# Substitutions in a minibinder against the protease Prp

The target is the ribosomal processing cysteine protease Prp from Eubacteriales.

Target sequence: MIAITVYQNSKGHKIGFKSKGHAGFADSGYDIICAGVSALVINFINSAEELCHAEYSLDTDEETGMIDYRLDKPATGDVALLMDSMILGLKGIQRDYGNEYIILDFKEV

Starting binder sequence: VAAGESKRARNRRARKRLARRGKRELRGLRRYLERNPVSPRRRRIAERGIRQLLRQADAVLRQ

Predicted structure:
């Protein structure tokens, strides 16, 4: 199972996300979902940096599959659009495959 | 990360780790499609998407 938490501030601006899942543990259904989630997350991180010059912190743990992404300032403008686009895609994966494979949560911090 | 390493260098290393993970997962998807028959149309669509995502991962790894 992949668990994704999106963090937002009291004004509703997104400030980052954390994704967790087991690295190297996969069956047939899980591999498809992992590939889709990774594509969306990696594309966001790359696009935010290369197109918008976002400043951020990014930590990963290959053993747990953790990705911890934090913007230096809350997402506005183009960065917010890119992050909302990633979230839209992740919601689509969750809808198509169900909560036993991917859970998407939102947390105010 | 080591003391003195710039945030940009740390981010680049983390992005490269994610790119390698993404390539591993895309290869797993390709193996899944080989073992689990899909229509020729779906296979072409999936392979095109996999190829594009592998190119994006390779671009990150070249940084």

All structures and binding changes here are computed rather than measured, reflecting how a prediction model builds and rates each interface.

## L to R at position 18, R to M at position 21

What happens with R18 and M21 in the binder's first helix?

Predicted affinity falls, and the starting design remains the incumbent. Binder L18 nestles among target I42, L58, T60 and I67, while binder R21 hydrogen-bonds to the backbone of target G65. The candidate cannot be placed reliably, so its contacts are unknown. Putting a charge into that largely hydrophobic patch is a plausible cost.

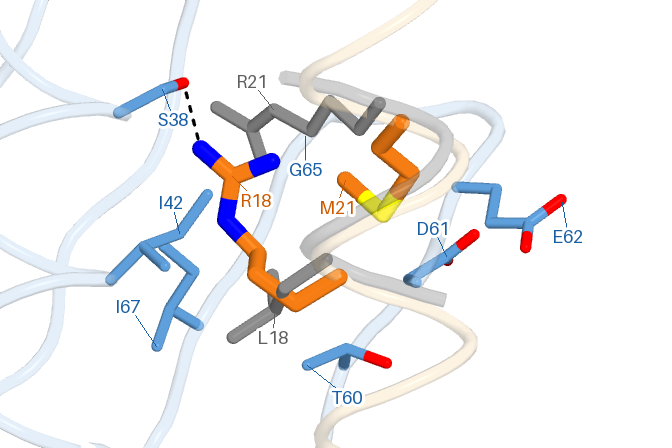
L to R at position 18 and R to M at position 21, with old side chains gray, new ones orange and target residues, including I42, T60, G65 and I67, blue. Each close-up shows one of several predicted models, with close polar atoms joined by dashes; the text counts only contacts that most of the models share.

## L to A at position 29, Y to W at position 32

How do a smaller A29 and a larger W32 fare farther along that helix?

The pair is predicted to be beneficial and carries forward. Binder L29 rests against target I32 and A35, which alanine only grazes. Binder W32 meets target I32, as the tyrosine does. The broader ring may cover that hydrophobic side chain better, but neither substitution is tested alone.

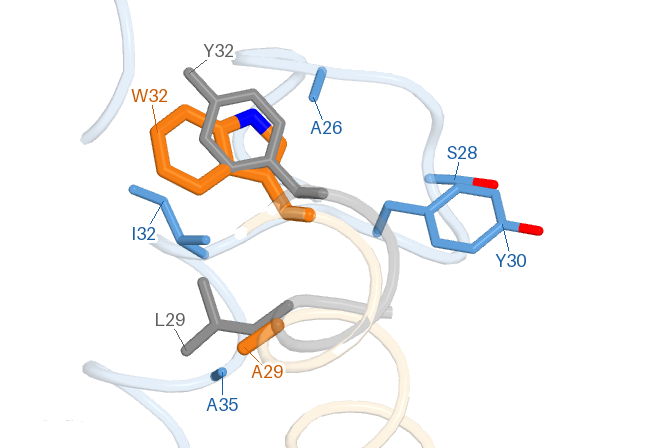
Y to W at position 32 and L to A at position 29, near target Y30, I32 and A35.

## E to D at position 25, R to A at position 44

What follows from D25 in the binder's first helix and A44 in its second?

This candidate scores below the incumbent. Binder D25 keeps the glutamate's contacts with target C34 and A35 and its hydrogen bond to S38, and also presses against that serine. Binder position 44 has no lasting contact either way, so the contacts leave the drop unexplained.

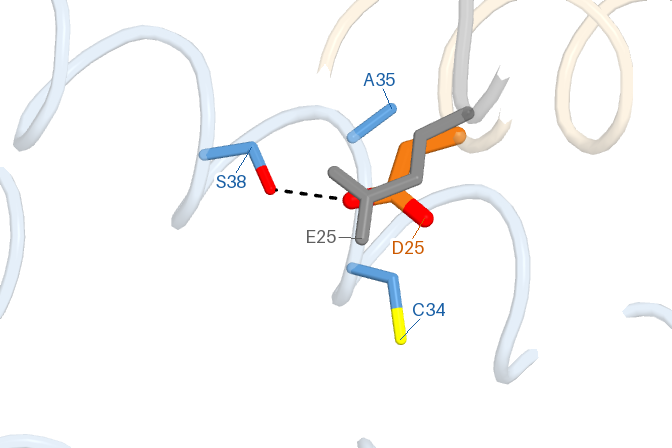
E to D at position 25, beside target C34, A35 and S38.

## K to R at position 7, R to T at position 17, R to E at position 21

What comes of replacing these three basic residues in the first helix?

The set is predicted to diminish binding. Binder R7 preserves the lysine's backbone hydrogen bond to target Y56 and salt bridge to D72. Binder T17 and E21 give up hydrogen bonds to target T60 and G65, respectively, and both lie against target E62. Those losses, and repulsion between the neighboring glutamates, probably contribute.

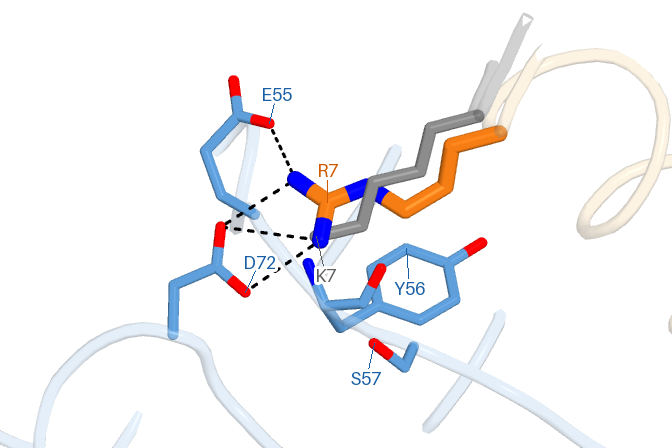
K to R at position 7, with target Y56, S57 and D72.

## E to D at position 25, E to R at position 34

How does binder D25 fare alongside R34 on the same helix?

The combination is predicted to be deleterious. The aspartate again touches target C34 and A35 and hydrogen-bonds to S38, while binder position 34 has no steady partner before or after. Since both D25 candidates lose, the shorter acid is the likely cause, perhaps because it reaches the serine less comfortably.

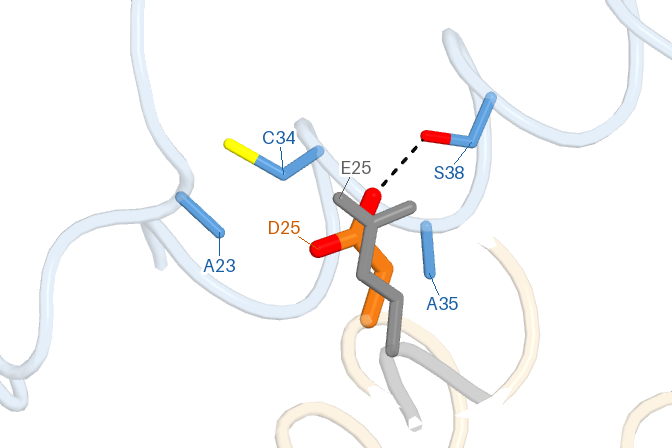
E to D at position 25, among target A23, C34, A35 and S38.

## A to F at position 57, R to A at position 62

What do F57 and A62 do in the binder's second helix?

Together they are predicted to be neutral, and the incumbent stays. Unlike alanine, binder F57 reaches target S38, A39 and I42, while position 62 remains out of steady contact. Elsewhere, binder R15 gains a hydrogen bond to target Y56 but loses its salt bridge to E50, and binder W32 leaves target I32. The gains and losses may cancel.

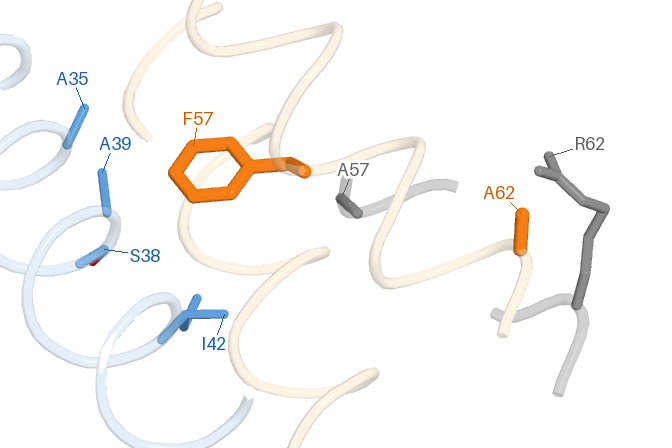
A to F at position 57 and R to A at position 62, with target A35, S38, A39 and I42.

## A to F at position 14, E to I at position 25

How does the binder's first helix take to hydrophobic F14 and I25?

These substitutions are predicted to be harmful. In the incumbent, binder A14 touches target L58 and binder E25 hydrogen-bonds to target S38. No dependable bound arrangement emerges for the candidate. Isoleucine's side chain cannot form that bond, and phenylalanine may be too bulky for its site.

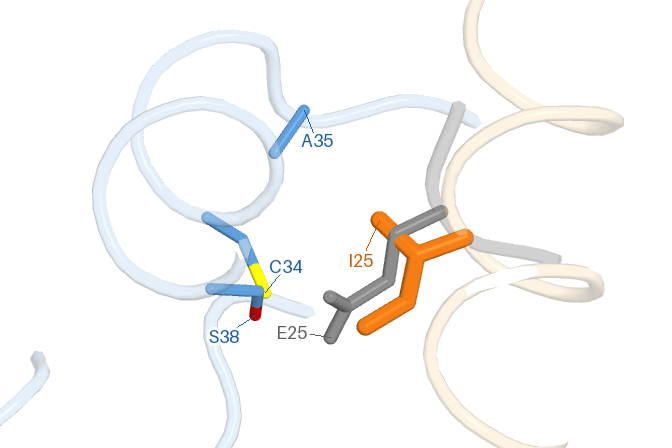
E to I at position 25, near target C34, A35 and S38.

## R to V at position 17, A to L at position 29

What if the binder takes V17 and returns to L29?

Predicted affinity drops. Binder V17 touches target E62 in place of the arginine's hydrogen bond to T60. Binder L29 meets target I32 more fully than alanine does, but binder E25 slips off target C34 and A35, and binder R15 off target I45. The helix may be sitting differently as a result of either substitution.

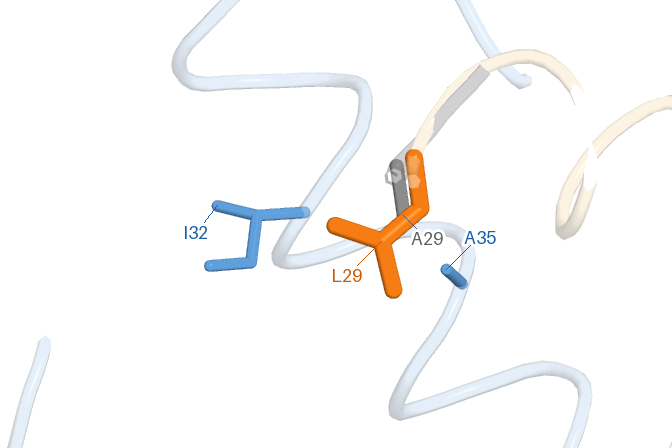
A to L at position 29, beside target I32 and A35.

## A to I at position 14, A to S at position 19, R to A at position 42

Where do I14 and S19 in the first helix, with A42 in the second, leave the binder?

Predicted affinity rises, and all three join the incumbent. Binder I14 extends the alanine's contact with target L58 to T60, plausibly burying more surface. Binder S19 newly brushes target I42 and N46, while position 42 of the binder stays uninvolved. Binder R10 also gains a hydrogen bond to the target's L58 backbone and a salt bridge to D59, so the credit may be shared.

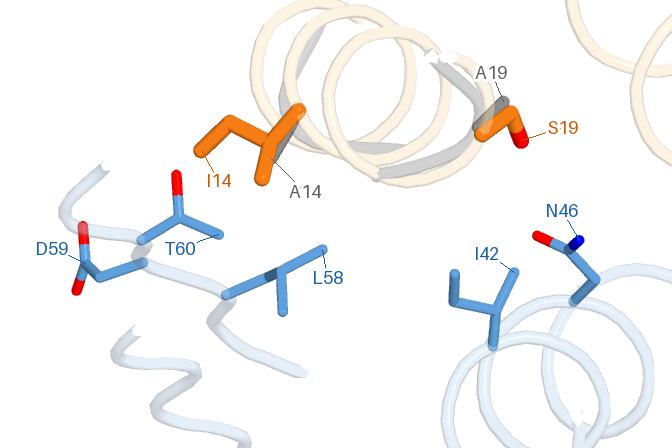
A to I at position 14 and A to S at position 19, with target I42, N46, L58 and T60.

## R to H at position 10, R to D at position 35, L to Q at position 53

What is the effect of H10 and D35 in the binder's first helix and Q53 in its second?

The candidate scores above the incumbent and replaces it. Binder H10 keeps the backbone hydrogen bond to target L58 and exchanges the salt bridge with D59 for a hydrogen bond. Like their predecessors, binder D35 hydrogen-bonds to target Y30 and binder Q53 skims target A39. Some contacts disappear, including the bond from binder R17 to target T60, so the gain has no obvious structural explanation.

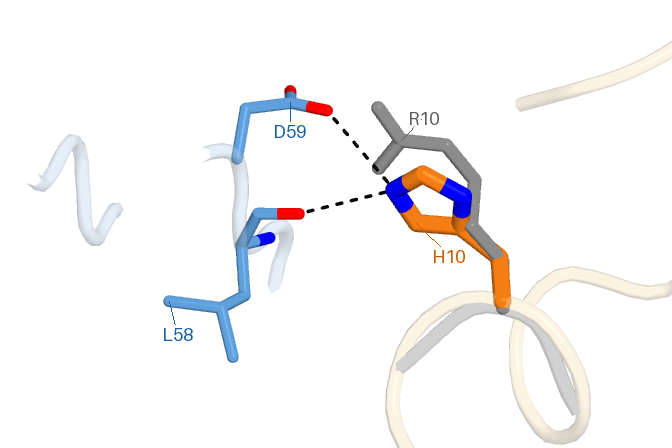
R to H at position 10, next to target L58 and D59.

## K to L at position 7, R to S at position 15

How do uncharged L7 and S15 perform in the binder's first helix?

They are predicted to diminish binding. Binder L7 only grazes target Y56 and S57, lacking the lysine's hydrogen bond to Y56 and salt bridge to D72. Binder S15 retains a hydrogen bond to target N46 but loses the arginine's contact with I45 and salt bridges to E49 and E50. These acidic sites appear to favor long, positive partners.

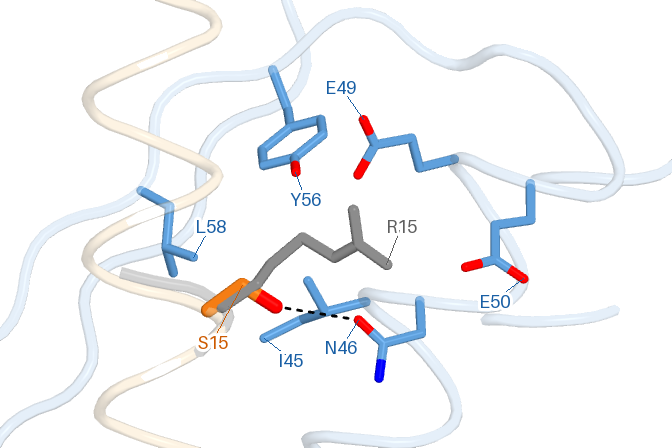
R to S at position 15, with target I45, N46, E49 and E50.

## I to N at position 14, L to K at position 26

What happens when these two first-helix positions turn polar?

Predicted affinity falls sharply. The incumbent's I14 lies on target L58 and T60, while its L26 hardly reaches target A35. The candidate's placement is too uncertain to assign contacts, though losing the hydrophobic cover over target L58 is a reasonable suspect.

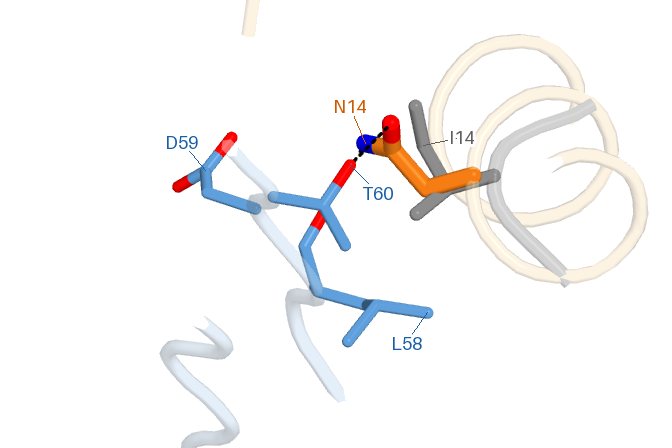
I to N at position 14, near target L58, D59 and T60.

## L to E at position 18, D to I at position 35, V to D at position 60

How does the binder respond to E18 and I35 in its first helix and D60 in its second?

The trio is predicted to be strongly deleterious. Binder E18 puts an acid against target I42 and I67 in place of leucine, probably at a high cost in lost hydration. Binder I35 loses the aspartate's hold on target Y30, and binder R21 releases target G65. Binder D60 does hydrogen-bond to target N46, which valine only brushes.

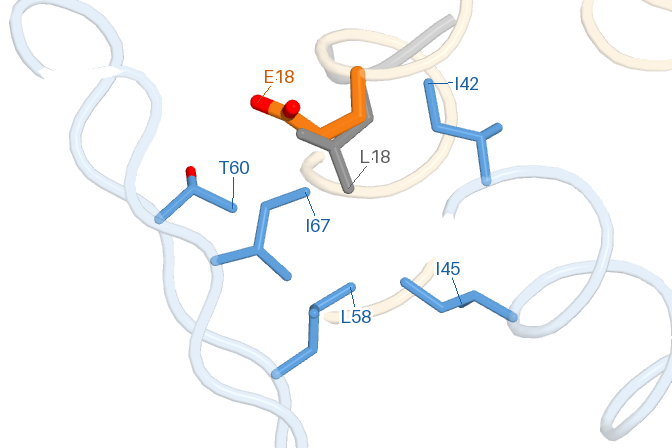
L to E at position 18, among target I42, L58, T60 and I67.

## I to T at position 14, R to Y at position 15, G to N at position 28

What do T14, Y15 and N28 bring to the binder's first helix?

This candidate scores far below the incumbent. Binder T14 still touches target L58 and T60, and adds D59, but is less hydrophobic. Binder Y15 lies against target I42, I45 and N46 without the arginine's salt bridges, a likely penalty. Binder position 28 moves from grazing target G29 and Y30 to touching D31, while binder R31 and W32 lose their packing against target Y30.

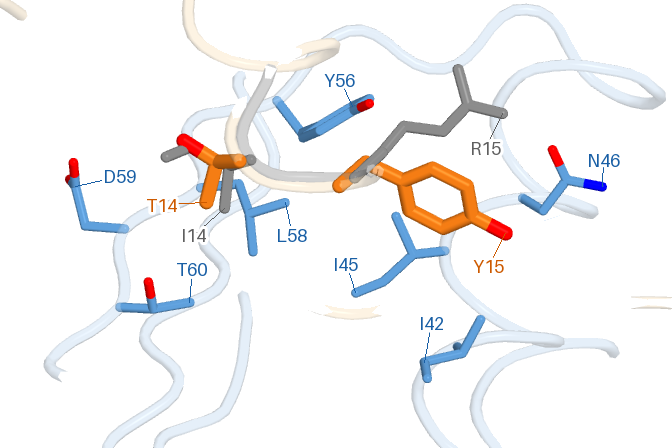
R to Y at position 15 and I to T at position 14, with target I42, I45, N46, L58 and T60.

## I to L at position 14, L to Y at position 26

How do the isomeric L14 and aromatic Y26 compare in the binder's first helix?

The pair is predicted to be very harmful. Binder L14 keeps target L58 but trades T60 for D59, and binder Y26 loses the leucine's faint contact with target A35. Farther away, binder D35 and Q63 lose hydrogen bonds to target Y30 and E50, respectively. Shape may matter at position 14, although the tyrosine could also be responsible.

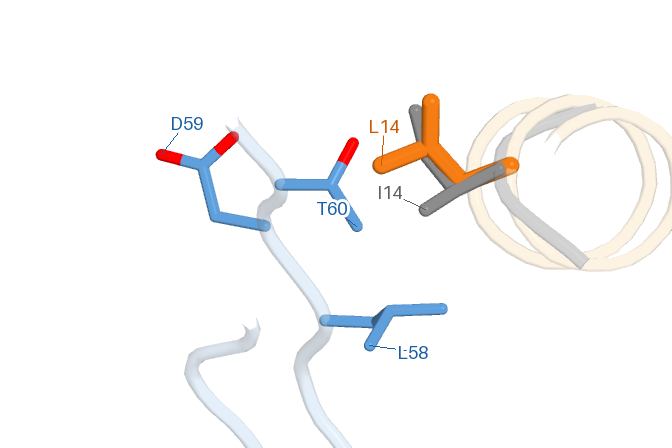
I to L at position 14, beside target L58, D59 and T60.

## E to Y at position 25, R to I at position 31

What results when Y25 and I31 replace charged residues in the binder's first helix?

Predicted affinity falls. Binder Y25 lies along target C34, A35 and S38 and hydrogen-bonds to H22 instead of S38. Binder I31 still touches target Y30 but lacks the arginine's bond to the G29 backbone. Binder W32 and D35 also lose interactions with target Y30, suggesting a looser grip on that loop.

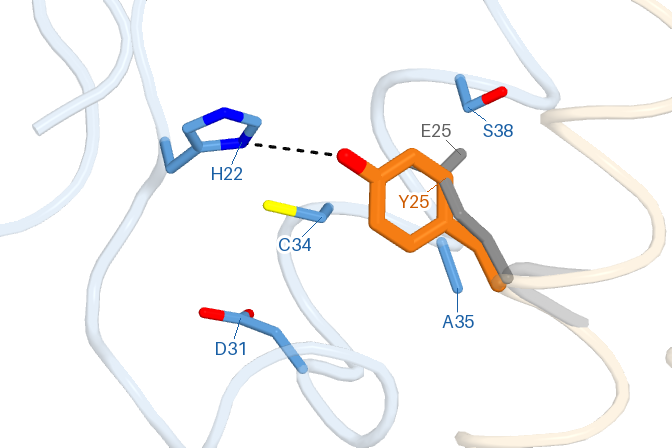
E to Y at position 25, with target H22, C34, A35 and S38.

## A to P at position 3, A to F at position 57

How does binder F57 fare when paired with P3 in the opening loop?

The pair is predicted to boost binding, and both are kept. Binder position 3 makes no steady contact either way, whereas F57 newly reaches target I42. Binder S19 and Q53 gain hydrogen bonds to target N46 and N43, though binder R15 loses its salt bridge to target E49. The earlier F57 candidate, predicted neutral, lacks S19 and Q53, so context may matter, but its partner substitution also differs.

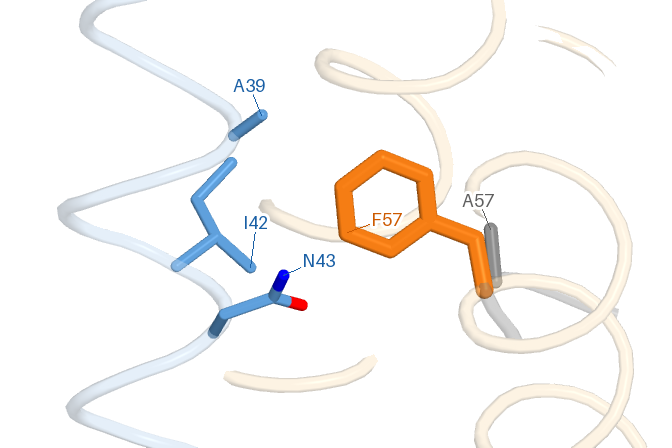
A to F at position 57, near target A39, I42 and N43.

## What the predictions favor against Prp

The candidate with P3 and F57 is the best overall, with a confidently modelled interface and predicted binding far above that of the start. It also carries H10, I14, S19, A29, W32, D35, A42 and Q53.

Final binder sequence: VAPGESKRAHNRRIRKRLSRRGKRELRGARRWLEDNPVSPRARRIAERGIRQQLRQFDAVLRQ

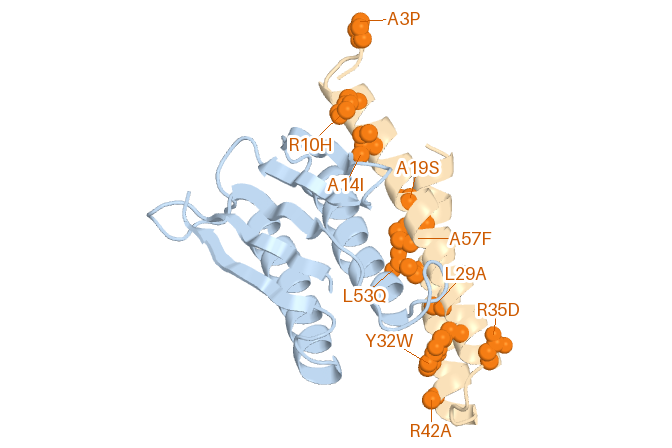
The whole final complex, with the target pale blue, the binder pale orange and side chains that differ from the start as orange spheres.

Because every candidate combines substitutions, preferences at single positions are inferences. The predictions favor a hydrophobic center, with binder I14 and L18 covering target I42, L58, T60 and I67, joined by binder F57 from the second helix.

Around it they favor long, charged side chains: binder K7 and R15 for target D72 and E50, binder R21 for the backbone of target G65, and binder E25 for target S38. Binder H10, S19 and Q53 supply further hydrogen bonds. Near target Y30 and I32, the favored binder combines a small A29 and an aromatic W32 with hydrogen-bonding R31 and D35.

The predictions argue against a charge at binder position 18, an acid at 21, and removing the positive charges at 7 and 15. They also disfavor candidates with D, I or Y at position 25, or with F, N, T or even L at position 14.